Researcher: The target is a winged helix-turn-helix transcriptional regulator from Pseudomonadota.

Target sequence: MAARASNEDGIDCGAVAVCTCLGLRRVGRMATQIFDTHLQPAGLTTGQFGLLTQIYANSAAGSPLTMKALSNAVGMDPTTLNRTLKPLESESLIRTAQDANDRRARCIRITAAGKKRLARAMPMWRAADEEFRRTVGADTKLLLTGLLGLATQKLRKSE

Starting minibinder: DGRLFRRLLREVLRMNRRVLAGESYPSAARFGRRFYRRAAGVRNPDQRALLQHMMDAVLAEAASR

Backbone model:
Amino acid sequence: MAARASNEDGIDCGAVAVCTCLGLRRVGRMATQIFDTHLQPAGLTTGQFGLLTQIYANSAAGSPLTMKALSNAVGMDPTTLNRTLKPLESESLIRTAQDANDRRARCIRITAAGKKRLARAMPMWRAADEEFRRTVGADTKLLLTGLLGLATQKLRKSE
Amino acid sequence: DGRLFRRLLREVLRMNRRVLAGESYPSAARFGRRFYRRAAGVRNPDQRALLQHMMDAVLAEAASR
């Protein structure tokens, strides 16, 4: 957003230029490009890698993961989550099943193929994370990580 | 007070750089235990939570190495 616009129209471009939401979206897209590039040989986008990691963590703990719990954990609405999960299920990296006691509750588990794909992707993710750190600097990365954790915590409590 | 927060902020940033340079997990963990105890003295709950999230990330990095 350019800061040259006049305030005579009730449009404060200077204030919008420092909008936190727009800034988060911009940094998110730029970081995603770095991570997607590194993950491409594993056949995963950043979003898919994140979903598989979350599903793996719950499967390793022996806890079935509901769609609602996954939606909350990754900050993704159910419609978008369903759409993002379909390619993973199509490739047999995950499977879903209805909860025996609640037809509205679907549970998600990682498969052996999903674990293998995730394991192959891990060093690629580490390389992406290292590139991000070098690009923005170690101090900036840690501050950003801490602030994102705090912001996520507060946004969840306001729901 | 704000002096404790700023001191702890500098300390966790420094420990992060040490971990990236090779500081061992047991050493980082000892630092972390003392760090969390001192951070509990930070009155502002948001500052306290920020420091905790940052230290959590430092320990996760140290453990991955």
């Amino acid at each position: 957003m350019a800061a040259r616009a006049s305030n005579e129209d009730g449009i404060d471009c200077g204030a919008v230029a420092v909008c936190t939401c727009l800034g988060l979206r911009r940094v998110g897209r730029m970081a995603t490009q770095i991570f997607d590039t590194h993950l491409q040989p594993a056949g995963l986008t950043t979003g898919q890698f994140g979903l598989l990691t979350q599903i793996y963590a719950n499967s390793a703990a022996g806890s079935p993961l509901t769609m609602k719990a996954l939606s909350n954990a990754v900050g993704m609405d159910p419609t978008t989550l369903n759409r993002t999960l379909k390619p993973l299920e199509s490739e047999s990296l995950i499977r879903t099943a209805q909860d025996a006691n609640d037809r509205r509750a679907r549970c998600i588990r990682i498969t052996a193929a999903g674990k293998k794909r995730l394991a192959r992707a891990m060093p690629m993710w580490r390389a992406a994370d290292e590139e991000f750190r070098r690009t923005v600097g170690a101090d900036t990365k840690l501050l950003l990580t801490g602030l994102l954790g705090l912001a996520t915590q507060k946004l969840r409590k306001s729901e | 007070d704000g002096r404790l927060f700023r001191r702890l902020l500098r300390e966790v940033l420094r420990m992060n750089r040490r971990v990236l340079a090779g500081e061992s997990y047991p050493s980082a963990a000892r630092f972390g235990r003392r760090f969390y105890r001192r951070a509990a003295g930070v009155r502002n709950p948001d500052q306290r939570a920020l420091l905790q999230h940052m230290m959590d990330a430092v320990l996760a990095e140290a453990a991955s190495r």

Modeller: All structures and outcomes here are computed predictions, and none are measured.

Researcher: What does N16I do to the binder?

Modeller: It is predicted to be severely damaging. N16, on the binder's first helix, rests against the target's L142. Isoleucine might seem a natural partner for leucine, but the mutant has no reliable predicted placement on the target. The starting design remains the baseline.

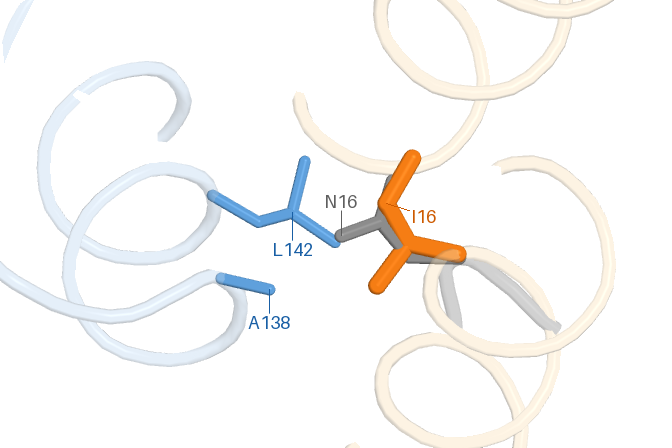
N16I overlaid on the earlier design's pose near A138 and L142, with the old side chain gray, the new one orange and target residues blue. Only one of the repeated predictions is pictured each time, with dashes for its possible hydrogen bonds; the text goes by what most predictions agree on, which may be fewer bonds.

Researcher: How about R65W, at the binder's tail?

Modeller: That is predicted to be tolerated, with no real gain. R65 lies near the target's R133, another positive charge. Tryptophan removes that pairing but finds no lasting contact, so the repulsion probably costs little. The baseline keeps arginine.

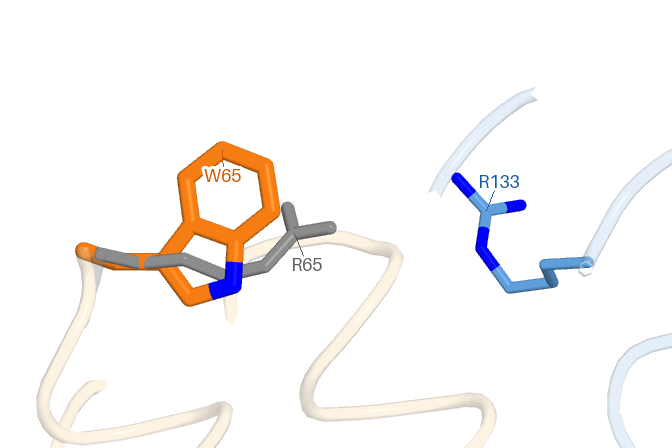
R65W beside the target's R133.

Researcher: And D46M?

Modeller: It is expected to hurt badly. D46, on the binder's third helix, lies against the target's K154 and forms a salt bridge with it. Methionine still touches the lysine but cannot pair with its charge, which likely explains the loss.

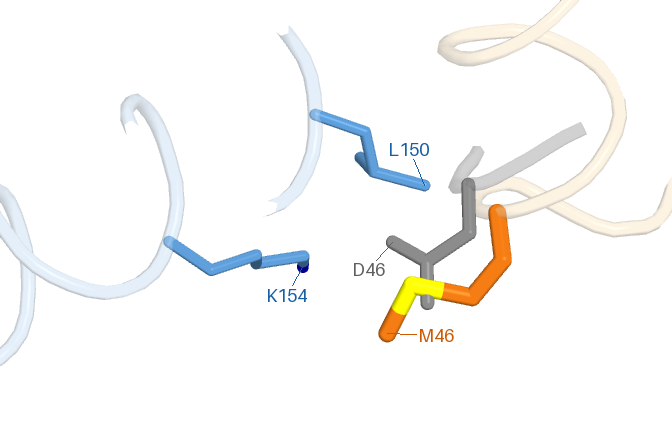
D46M with the target's L150 and K154.

Researcher: What if that position takes serine, D46S?

Modeller: This mutant is expected to be a weaker binder than the baseline, though less so than with methionine. Serine replaces the salt bridge with a hydrogen bond to the target's K154. A neutral polar partner seems to recover only part of what the charge provides.

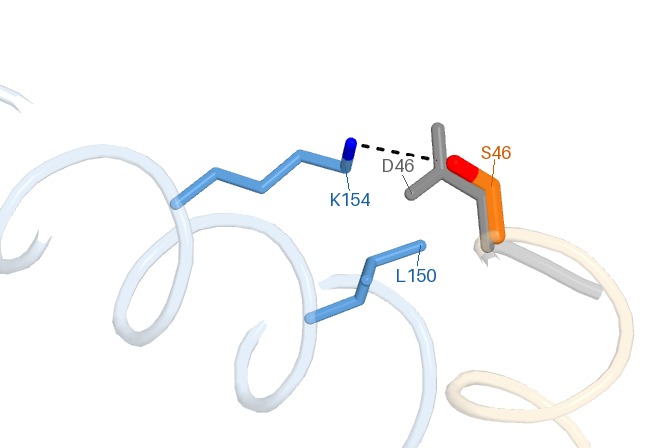
D46S near L150 and K154 of the target.

Researcher: Back on the first helix, what about N16M?

Modeller: The change is predicted to be highly damaging. Methionine is flexible and unbranched, yet where asparagine meets the target's L142, this mutant yields no trustworthy complex. Isoleucine's branching is therefore unlikely to be the whole problem.

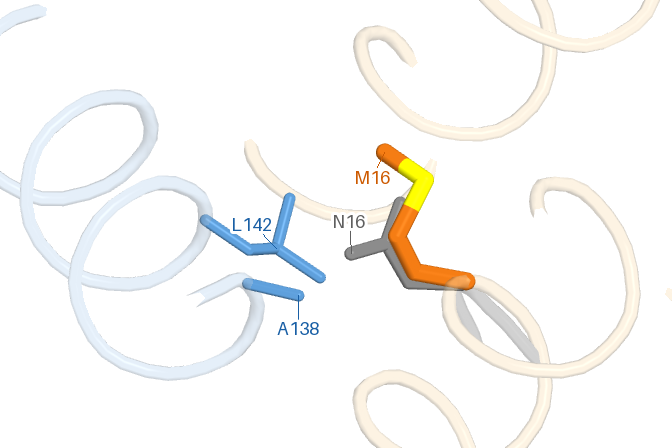
N16M with the target's A138 and L142.

Researcher: How does H53R fare?

Modeller: It is expected to hurt. From the third helix, H53 covers the target's G146, G149 and L150 and hydrogen-bonds to Q153. Arginine keeps that bond and leans on G149, L150 and Q153, but leaves G146. Glycines expose a flat stretch of helix, which may suit a ring better than a long, flexible chain.

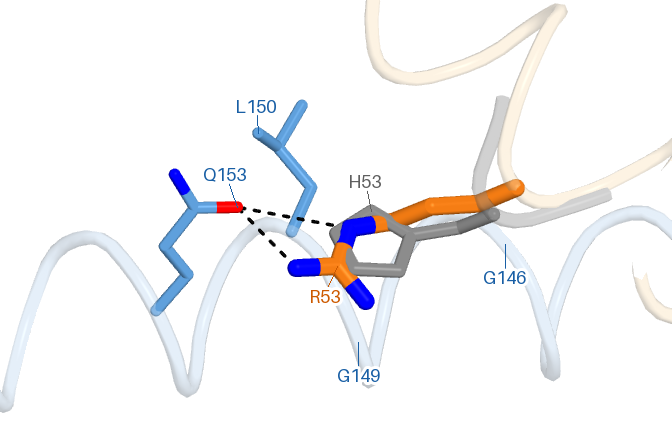
H53R facing the target's G146, G149, L150 and Q153.

Researcher: What happens with N16F?

Modeller: A much weaker binder is expected. Phenylalanine keeps the contact with the target's L142 and reaches R133 and A138 too, while the binder's A57 settles against T145. These added contacts don't explain the decline, and they show that touching more of the target need not improve a design.

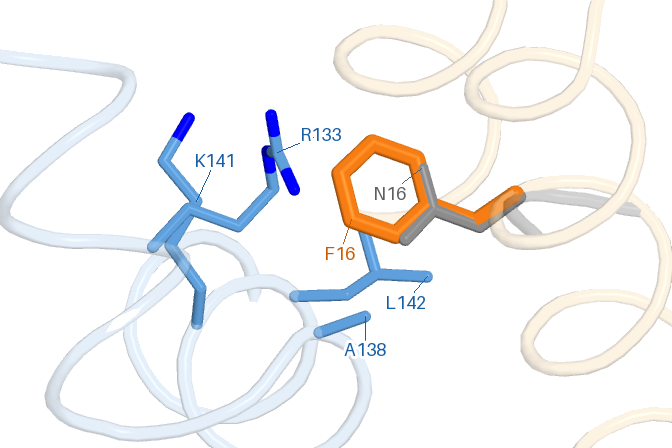
N16F among the target's R133, A138, K141 and L142.

Researcher: And L20E?

Modeller: It is predicted to be damaging. L20, on the first helix, lies along the target's R133. Glutamate keeps that contact and adds a salt bridge, and the binder's N16 gains a hydrogen bond to the backbone of the target's A138. Those look like gains, so the cause is unclear. Perhaps they fail to repay the cost of stripping water from a charged group.

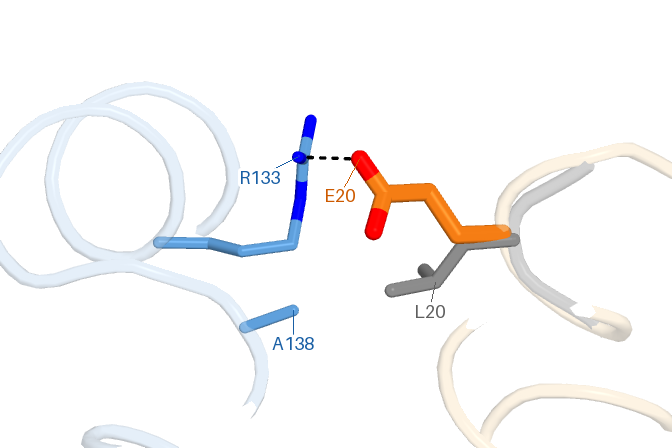
L20E with R133 and A138 of the target.

Researcher: What does V12M do?

Modeller: That change is expected to hurt. V12, also on the first helix, only grazes the target's L142, and the longer methionine does no more than that. The contacts offer no reason for the drop.

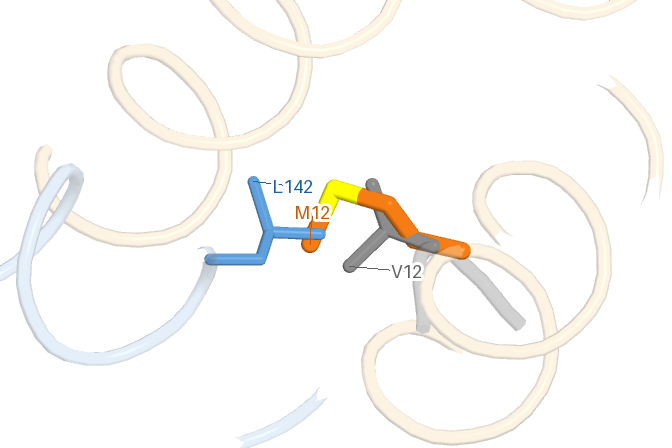
V12M near the target's L142.

Researcher: And its neighbour, with L13F?

Modeller: The change is predicted to be tolerated, leaving the design about level. L13 sits against the target's D139 and L142. Phenylalanine adds L143, while the binder's V12 closes on L142 and its L50 on L143. There seems to be room for a ring but no clear reward, so the baseline keeps leucine.

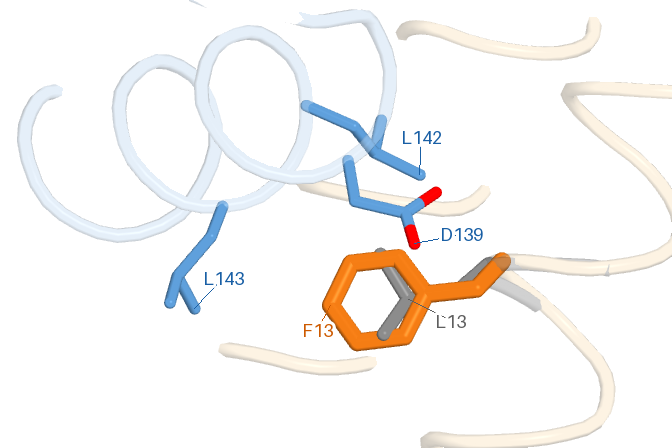
L13F against the target's D139, L142 and L143.

Researcher: What about D46Y?

Modeller: This is expected to be a far weaker binder. Like methionine, tyrosine touches the target's K154 without the salt bridge, and it lacks serine's hydrogen bond. Together, the changes here suggest that charge pairing serves best, a hydrogen bond less well and mere contact worst.

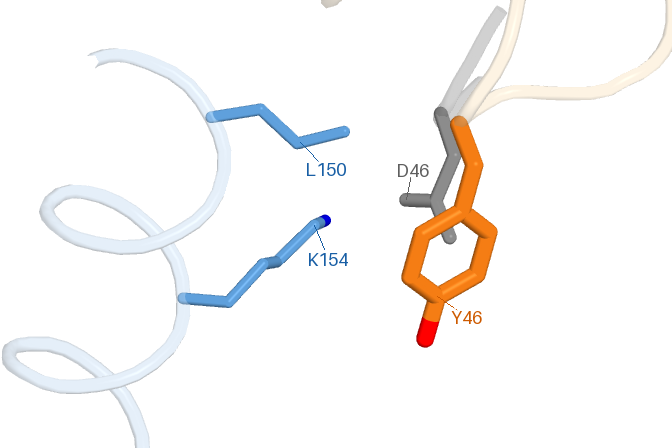
D46Y beside the target's L150 and K154.

Researcher: How does M54S come out?

Modeller: It is predicted to be very damaging. M54, on the third helix, nestles against the target's L142 and L143. With serine, the binder has no dependable docked position. A short polar side chain probably leaves this greasy patch uncovered.

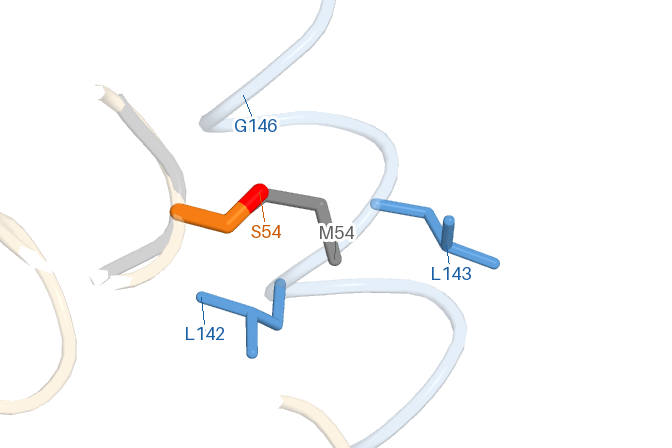
M54S overlaid on the earlier design's pose, with the target's L142, L143 and G146.

Researcher: And a smaller residue at binder position 16, N16A?

Modeller: It is expected to hurt greatly. The asparagine that meets the target's L142 is trimmed to a methyl group, and the binder's placement becomes uncertain. Small and large nonpolar replacements all fare poorly, so the polar amide may matter, although the baseline's contact with L142 doesn't show how.

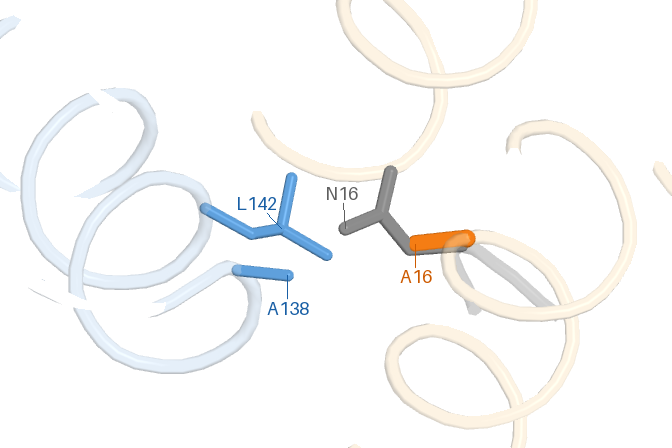
N16A near the target's A138 and L142.

Researcher: What does H53W give?

Modeller: It is predicted to be tolerated, with little difference either way. Tryptophan covers the target's G146, G149 and L150 and hydrogen-bonds to Q153, just as histidine does. Set beside arginine, this supports a preference for a flat ring with a polar nitrogen. Histidine stays in the baseline.

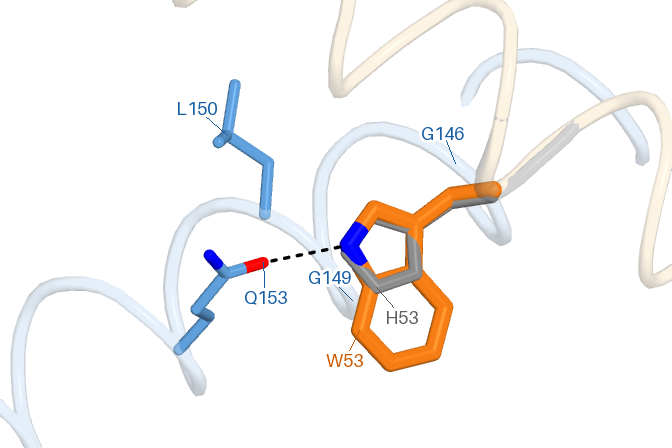
H53W over the target's G146, G149, L150 and Q153.

Researcher: How about A57K?

Modeller: A weaker binder is expected. A57, on the third helix, lightly brushes the target's L142 and T145. Lysine presses against T145, and the binder's R65 is no longer close to the target's R133. Neither shift looks harmful in itself, but the gap may be too tight for a long side chain.

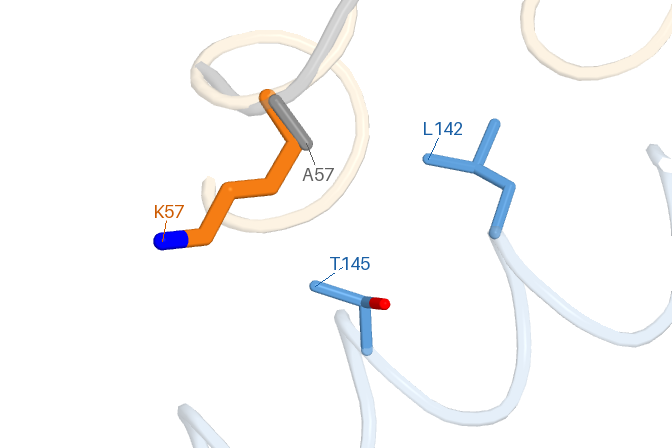
A57K with the target's L142 and T145.

Researcher: And L50S?

Modeller: That is predicted to be severely damaging. L50, on the third helix, lies on the target's G146 and L147, and with serine no convincing arrangement of the two proteins emerges. Glycine has no side chain, so the binder probably has to supply the nonpolar bulk here.

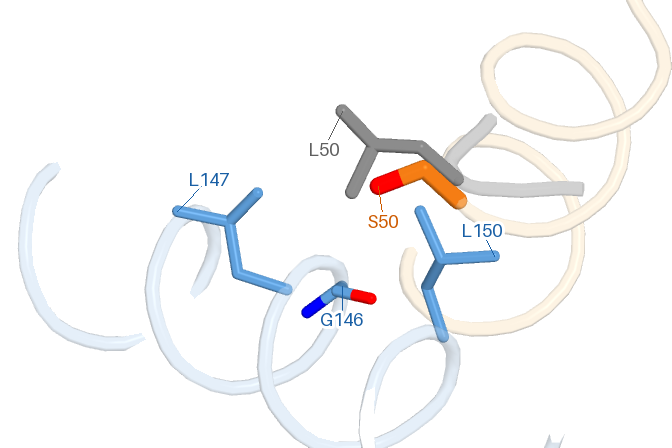
L50S near the target's G146, L147 and L150.

Researcher: What about L50F?

Modeller: It is predicted to be advantageous. Phenylalanine keeps the contacts with the target's G146 and L147 and extends to L143. The binder's H53 also gains a hydrogen bond to the backbone of the target's G149. The broad ring plausibly fills the hollow over G146 better than leucine, which fits the loss with serine. This mutant becomes the baseline.

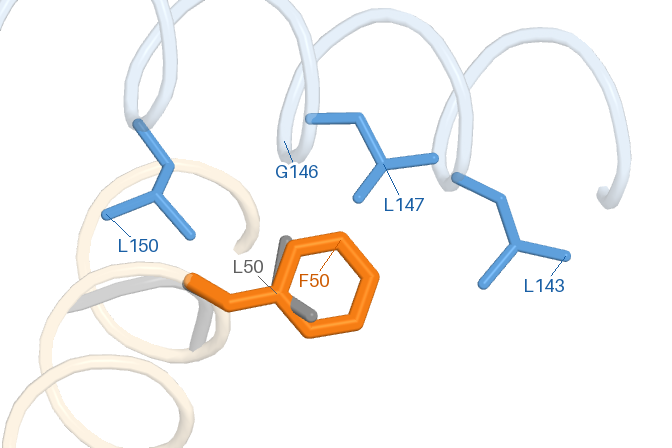
L50F with the target's L143, G146, L147 and L150.

Researcher: On that baseline, what does L9V do?

Modeller: It is expected to help. Both leucine and valine at this first-helix position only skim the target's L143, and the binder's H53 loses its contact with the target's L150. That doesn't account for the gain, though a smaller side chain might let the binder's helices settle differently. The baseline now carries L50F and L9V.

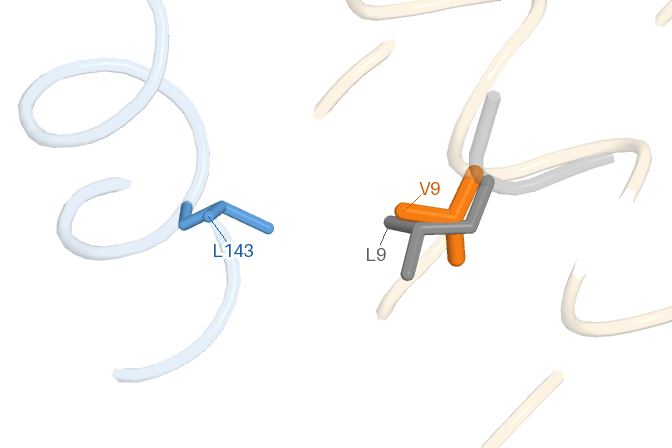
L9V near the target's L143.

Researcher: And A57L?

Modeller: This mutant is expected to be a weaker binder. Leucine turns alanine's light touch on the target's L142 and T145 into close contact. However, the binder's H53 loses both the target's G146 and the backbone bond to G149, while regaining L150, and the binder's D46 comes away from L150. As with lysine, the extra bulk may disturb how the third helix sits. Alanine stays.

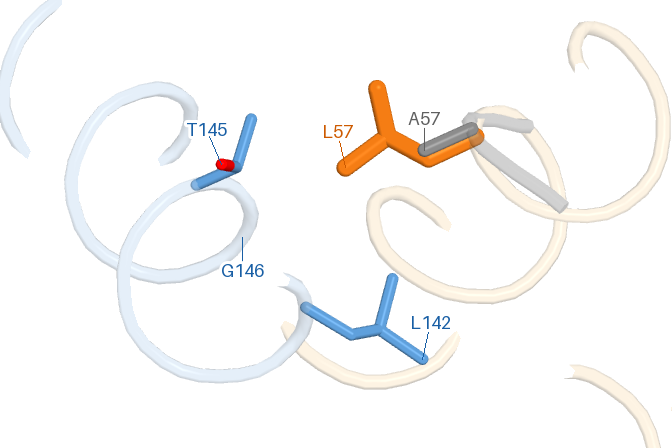
A57L beside the target's L142, T145 and G146.

Researcher: Which design is best overall?

Modeller: The one combining L9V and L50F. It is expected to be a much stronger binder than the start, and its interface is predicted with confidence.

Final sequence: DGRLFRRLVREVLRMNRRVLAGESYPSAARFGRRFYRRAAGVRNPDQRAFLQHMMDAVLAEAASR

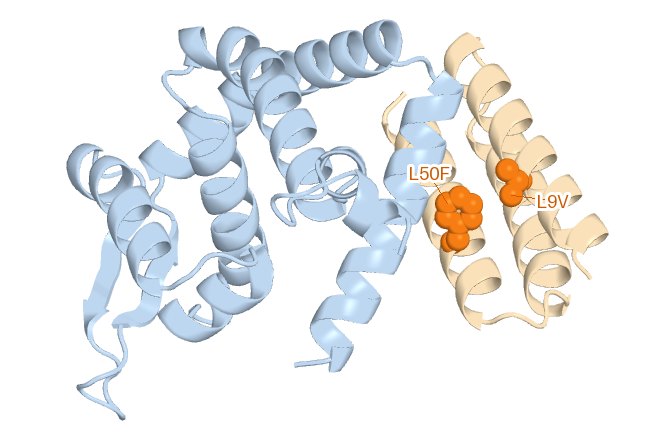
The whole final complex, with the target pale blue, the binder pale orange and the side chains that differ from the start as orange spheres.

Researcher: So what does this target want from a binder?

Modeller: The predictions favor nonpolar cover for the target's helical patch of L142, L143, G146 and L147. The binder's F50 and M54 supply it, alongside V12, L13 and V58. Position 50 does best with an aromatic ring, position 13 accepts leucine or phenylalanine, and serine should be avoided at 50 and 54.

Around that patch, they favor aspartate at binder position 46 for the target's K154, and histidine or tryptophan at 53 to lie over the glycines and bond to Q153. The binder's R17 pairs with the target's D139, though no mutant tests it. Position 16 should keep asparagine, as every nonpolar replacement tried is predicted to be very damaging.

Modest side chains are preferred at the margins: valine at binder positions 9 and 12, and alanine at 57. Leucine does better than glutamate at 20, despite the salt bridge on offer, so a new contact alone is a poor reason to accept a change.